The target is the coat protein from Steitzviridae.

Target sequence: MAFGATLTLPQVGGNIVLNRINQDGYSSEYLFKDATQQYVAKVRHSKVNRGTKAAPLMYDRHNVEVTQTVYAAGAVAEYYRKVYFVTEQLPSDTNVILADALFDWGLVTANENLTGLLGWQS

Starting minibinder: SADRQILEFGFEDRPANGSDDVLSVTVTLDLLRDDTPANRAANQQQFQKLQDALQSFQDAVRARDA

The structures and binding outcomes here are all computed predictions, with no experimental measurements behind them.

## Step 1: I6V+E12F

Is I6V+E12F a gain, a loss or neutral for binding?

Prediction: A large loss. In the starting design, these first-strand residues pair backbones with target E88 and K82. Binder I6 also rests against target R50, and E12 hydrogen-bonds to target Y80. The variant cannot be placed reliably, so contacts cannot show which swap is responsible.

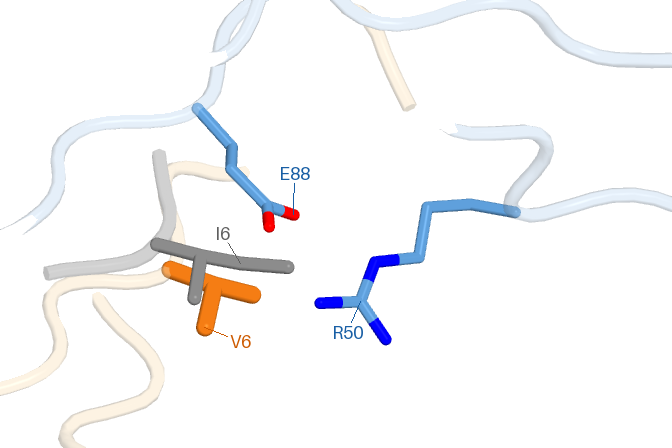
I6V is overlaid on the earlier pose near target R50 and E88, with the old side chain gray, the new one orange and the target blue. Dashes in these pictures mark polar contacts in a single prediction; the text counts only contacts that most of the models share.

## Step 2: I6N+L7F

Could I6N+L7F strengthen binding?

Prediction: Yes, it likely does. Binder N6 gives up target R50 but keeps the backbone bond to E88. Where binder L7 met target T87, the larger F7 also reaches A99 and L102 on a target helix, and binder F47 gains contact with target W105. Extra hydrophobic burial is a plausible cause, though neither swap is tested alone. Both carry forward into the new incumbent.

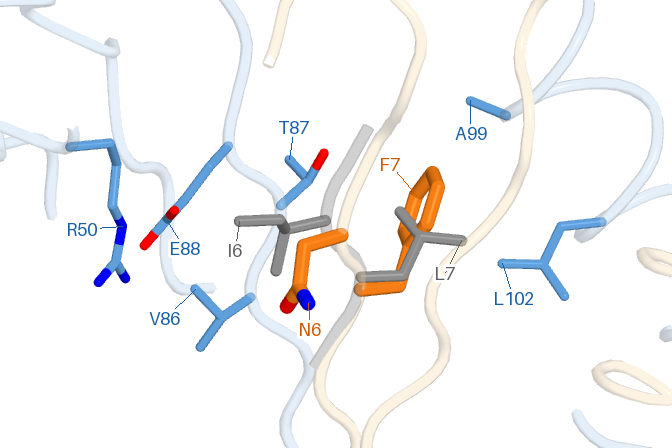
L7F and I6N are shown with target R50, T87, E88, A99 and L102.

## Step 3: F47E

Any binding penalty from F47E?

Prediction: Yes, a heavy one. F47, on the binder's helix, lies against target L102 and W105. Glutamate brings a charge to this greasy patch, which probably explains why no dependable binding arrangement emerges.

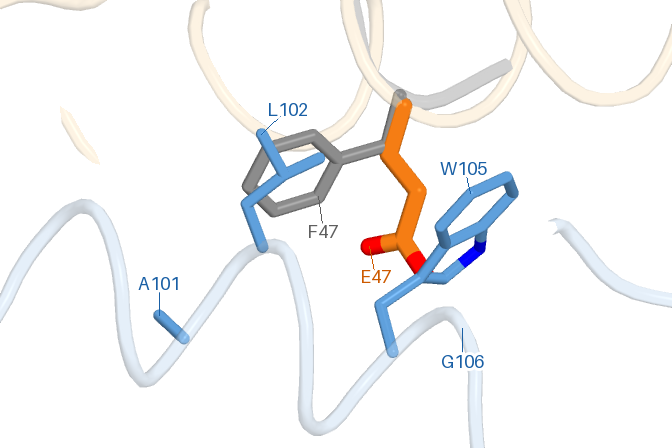
F47E is overlaid on the earlier pose beside target A101, L102 and W105.

## Step 4: G10R+D13F

Weaker or stronger: the binder with G10R+D13F?

Prediction: Much weaker. On the binder's first strand, G10 pairs backbones with target Y84, and D13 forms a salt bridge with target R81. Arginine may crowd the pairing, and phenylalanine cannot replace the charge, but the variant's placement is too uncertain to confirm either cause.

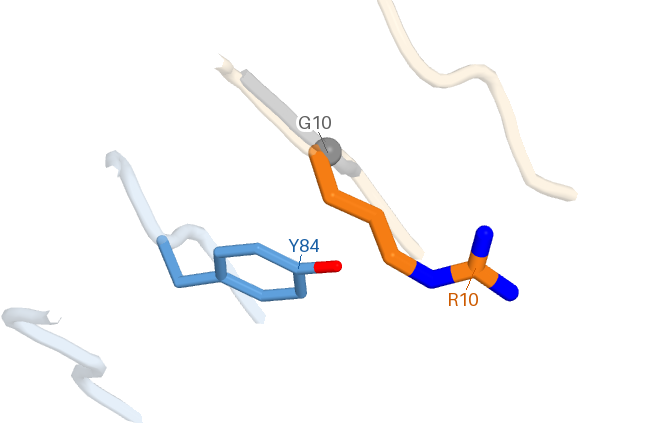
G10R is shown beside target Y84.

## Step 5: E12Y+L32F

Should E12Y+L32F be avoided?

Prediction: Yes, binding drops sharply. Binder E12 hydrogen-bonds to target Y80 and lies along K82, while L32, on the binder's second strand, only grazes target L98. That makes position 12 the likelier culprit, although there is no trustworthy complex to inspect.

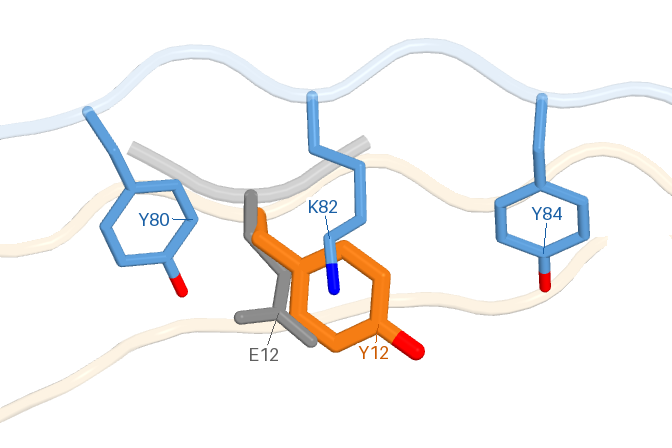
E12Y is shown with target Y80, K82 and Y84.

## Step 6: N43W

How does N43W affect the favorability of binding?

Prediction: It goes up. N43, on the binder's helix, hardly reaches target L98, whereas tryptophan spreads across I97, L98 and A101. Its broad ring likely buries a nonpolar surface that the small, polar asparagine leaves open. Binder Q5 also gains hydrogen bonds to target D93 and N95, though binder D3 moves near the like-charged D93. N43W joins I6N+L7F in the incumbent.

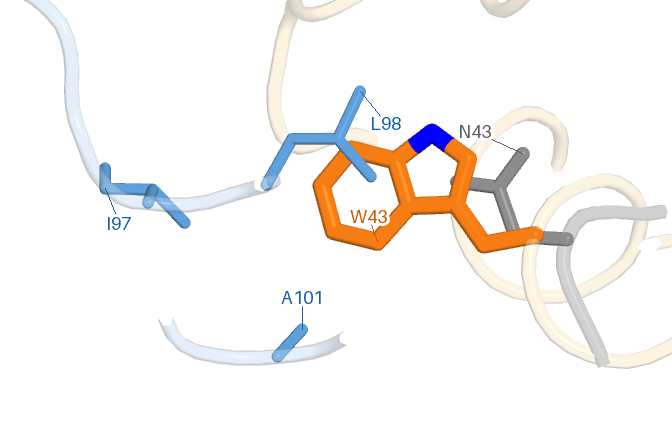
N43W is shown with target I97, L98 and A101.

## Step 7: E8D+F47M

Does E8D+F47M count as a gain, a loss or neutral?

Prediction: A large loss. On the binder's first strand, the shorter D8 keeps contact with target V86 but loses the salt bridge to R61 and the hydrogen bond and packing with Y84. On the helix, M47 lets go of target L98. Keeping charge and hydrophobicity seems insufficient when reach and shape change.

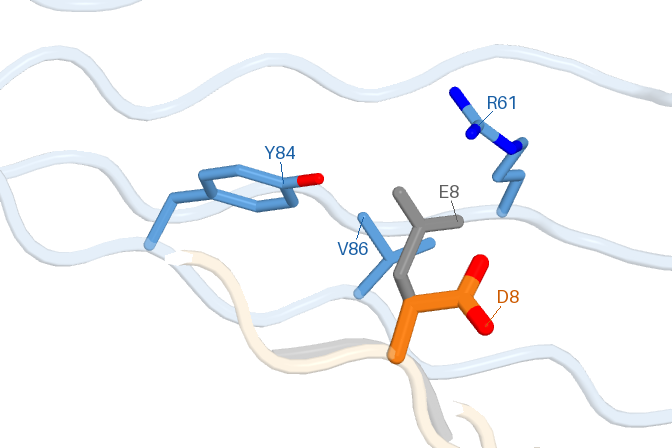
E8D is shown with target R61, Y84 and V86.

## Step 8: W43Q+L54V

Could W43Q+L54V tighten the binder's grip?

Prediction: No, it likely loosens it greatly. Both swaps sit on the binder's helix. Q43 only brushes target L98 and A101, giving up tryptophan's broad coverage. V54 keeps target L117 and adds N113 and L114, so the missing ring is the more obvious suspect.

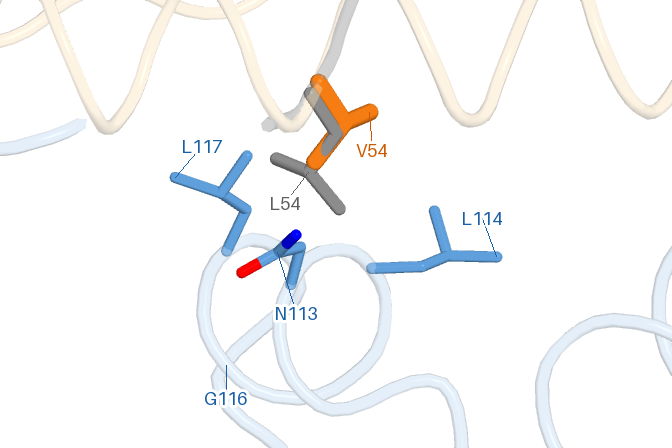
L54V is shown with target N113, L114 and L117.

## Step 9: Q5M

Does Q5M carry a binding penalty?

Prediction: Yes, it does. Q5, early in the binder's first strand, hydrogen-bonds to target D93 and the backbone of N95. Nonpolar methionine trades those bonds for packing against target Q89 and L98. The contacts alone do not settle why this trade is unfavorable.

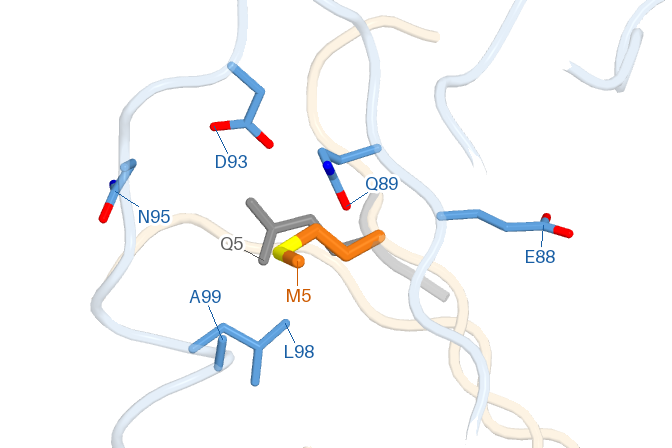
Q5M is shown with target Q89, D93, N95 and L98.

## Step 10: G10M+F47L

Is binding weaker or stronger with G10M+F47L?

Prediction: Far weaker. Binder M10 keeps its backbone bond and adds packing against target K82 and Y84. However, L47 no longer reaches target L98 or A101, and binder Q5 loses its hydrogen bonds. Reduced coverage of the target helix may contribute, and M10 could carry a cost of its own.

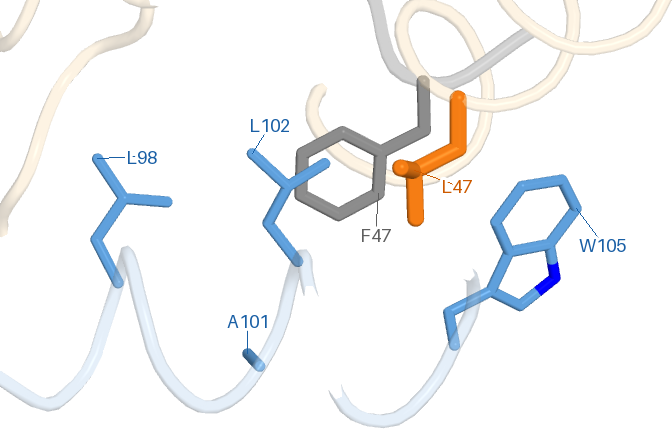
F47L is shown with target L98, A101, L102 and W105.

## Step 11: R14Q+W43A

Is R14Q+W43A one to avoid?

Prediction: Yes, binding drops. On the binder's first strand, Q14 preserves the pairing with target Y80 and adds contact with Y79. Tiny A43 has no lasting contact with the target, leaving the I97, L98 and A101 patch without its tryptophan. That probably outweighs anything Q14 adds.

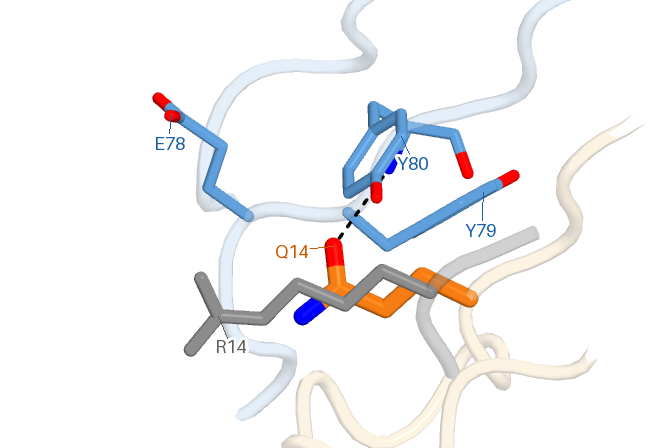
R14Q is shown with target E78, Y79 and Y80.

## Step 12: E12L

What does E12L do to the favorability of binding?

Prediction: It goes down. Leucine keeps the backbone bond to target K82 and rests against K82 and Y84, but loses the hydrogen bond to Y80. Together with the aromatic swaps in steps 1 and 5, this suggests that an acidic hydrogen-bond acceptor suits this spot beside a lysine better than added bulk does.

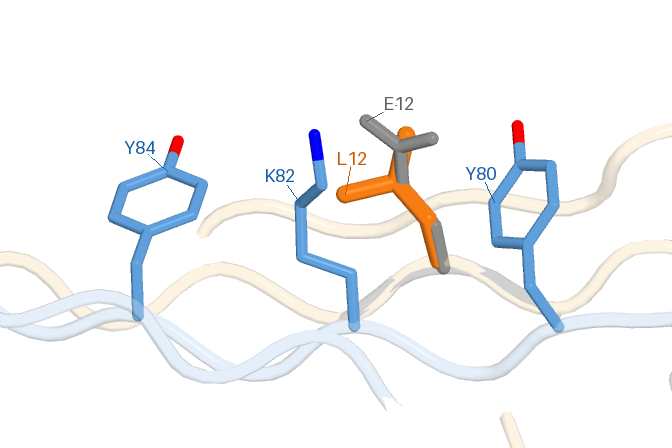
E12L is shown with target Y80, K82 and Y84.

## Step 13: R4K

Gain, loss or neutral: where does R4K fall?

Prediction: Neutral. At the start of the binder's first strand, either residue only skims target Y59, E88 and D93. Exchanging positive side chains at the rim changes little, and the incumbent keeps R4.

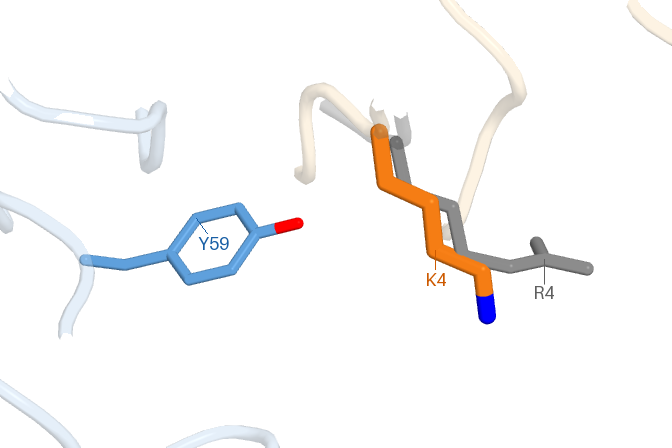
R4K is shown beside target Y59.

## Step 14: F47L

Could F47L alone boost binding?

Prediction: No, it likely reduces it. Leucine still meets target L102 and W105 but loses L98 and A101, so the wider phenylalanine ring appears to span this helix face better. The drop is milder than in step 10, hinting that G10M does harm there despite its added contacts.

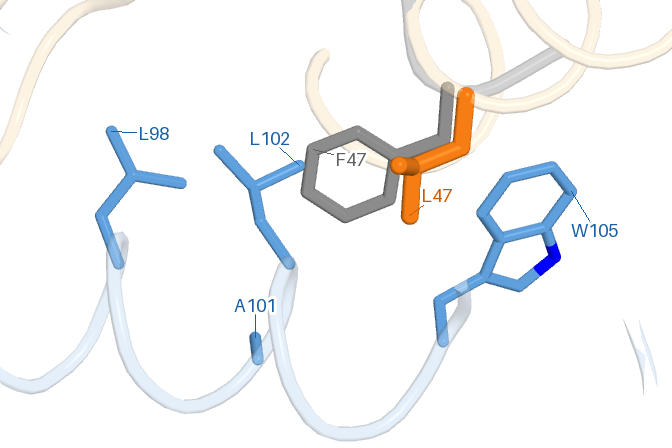
F47L is shown with target L98, A101, L102 and W105.

## Step 15: Q5R+E8K

Any cost to binding from Q5R+E8K?

Prediction: Yes, a penalty. Binder R5 forms a salt bridge with target D93, but K8 retains only its backbone bond to target V86. Binder N6 also loses its hydrogen bonds to target E88. Reversing the charge near target R61 may unsettle the strand, though the two swaps are not separated.

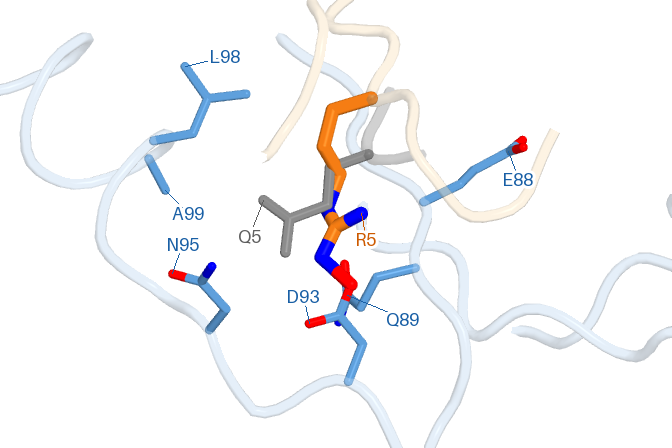
Q5R is shown with target Q89, D93, N95 and L98.

## Step 16: L31A

Weaker or stronger with L31A?

Prediction: Neither. L31, on the binder's second strand, leans on target L98, which alanine scarcely reaches. The contact seems dispensable, perhaps because binder F7, W43 and F47 also cover that residue. The incumbent stays.

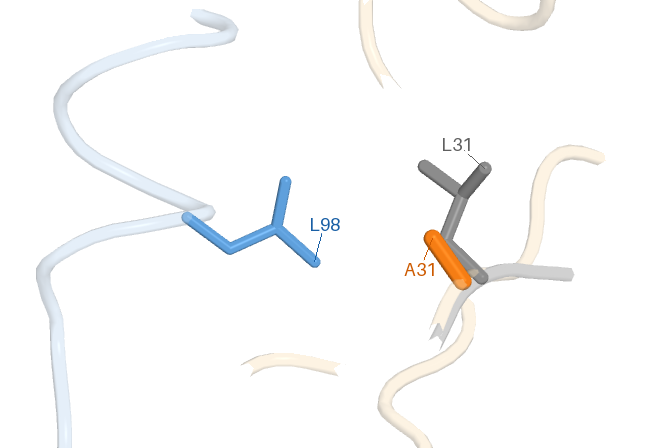
L31A is shown beside target L98.

## Step 17: F7A+L32F

Should a designer steer clear of F7A+L32F?

Prediction: Yes, binding falls. Binder F7 nestles among target T87, L98, A99 and L102, while A7 makes only glancing contacts. Binder F32, like the leucine before it, just grazes target L98. The space vacated by the ring at position 7 is the likelier cause.

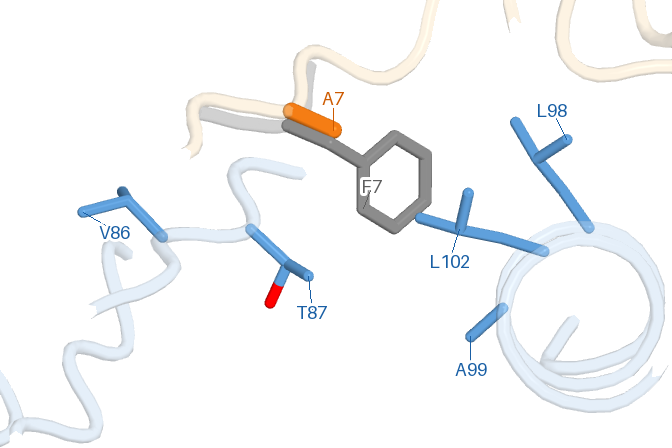
F7A is shown with target T87, L98, A99 and L102.

## Step 18: R33N+R40I

How does the favorability of binding respond to R33N+R40I?

Prediction: It is essentially unaffected. In a binder loop, N33 replaces the salt bridge to target D93 with hydrogen bonds to D93 and the backbones of N95 and L98, plausibly an even trade. On the binder's helix, I40 loses only a faint contact with target I97. Neither swap is kept.

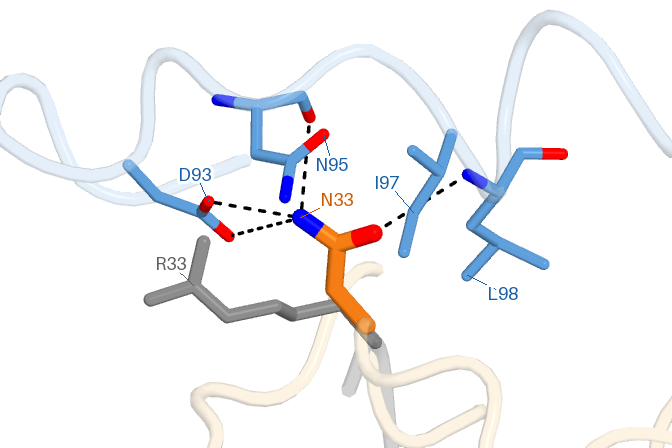
R33N is shown with target D93, N95, I97 and L98.

## Step 19: Q5E+R33M

Is Q5E+R33M a gain, a loss or neutral?

Prediction: Neutral. Binder E5 loses glutamine's hydrogen bonds and brings a like charge near target D93, while M33 gives up the salt bridge there. New packing, including E5 against target Q89 and L98, may compensate, but the contacts do not fully explain the level result. The incumbent stands.

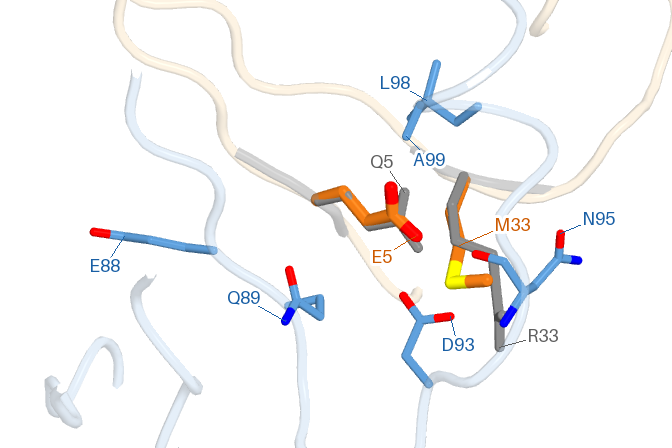
Q5E and R33M are shown with target Q89, D93, N95 and L98.

## What this target wants

The best design carries I6N+L7F+N43W. It has a confidently modelled interface and is predicted to bind far better than the start.

Final sequence: SADRQNFEFGFEDRPANGSDDVLSVTVTLDLLRDDTPANRAAWQQQFQKLQDALQSFQDAVRARDA

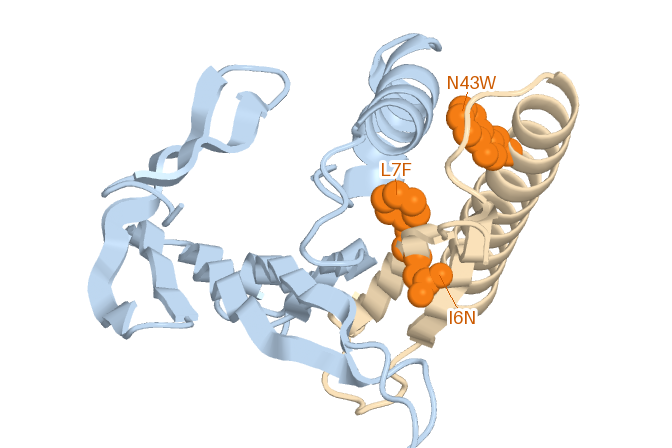
The final complex shows the target in pale blue and the binder in pale orange, with I6N, L7F and N43W as orange spheres.

The predictions favor a binder strand that pairs with the target's strand from Y80 to E88, using the backbones of binder positions 6, 8, 10, 12 and 14. Along it, they prefer glutamate at 8, long enough to reach target R61 and Y84, and glutamate at 12, beside target Y80 and K82. Binder G10 and D13, the latter opposite target R81, look worth keeping, although they are only changed alongside other swaps.

The predictions also favor large aromatic side chains against the target helix from I97 to W105. Binder F7 bridges the target's strand and helix, W43 covers target I97, L98 and A101, and F47 extends that coverage to target L102 and W105. Binder positions 4, 31, 33 and 40 appear more forgiving, while glutamine remains a sound choice at 5.

For predicted binding, the changes to avoid are shrinking those aromatics, putting a charge at 47, shortening or reversing the acid at 8, and placing hydrophobic or aromatic side chains at 12.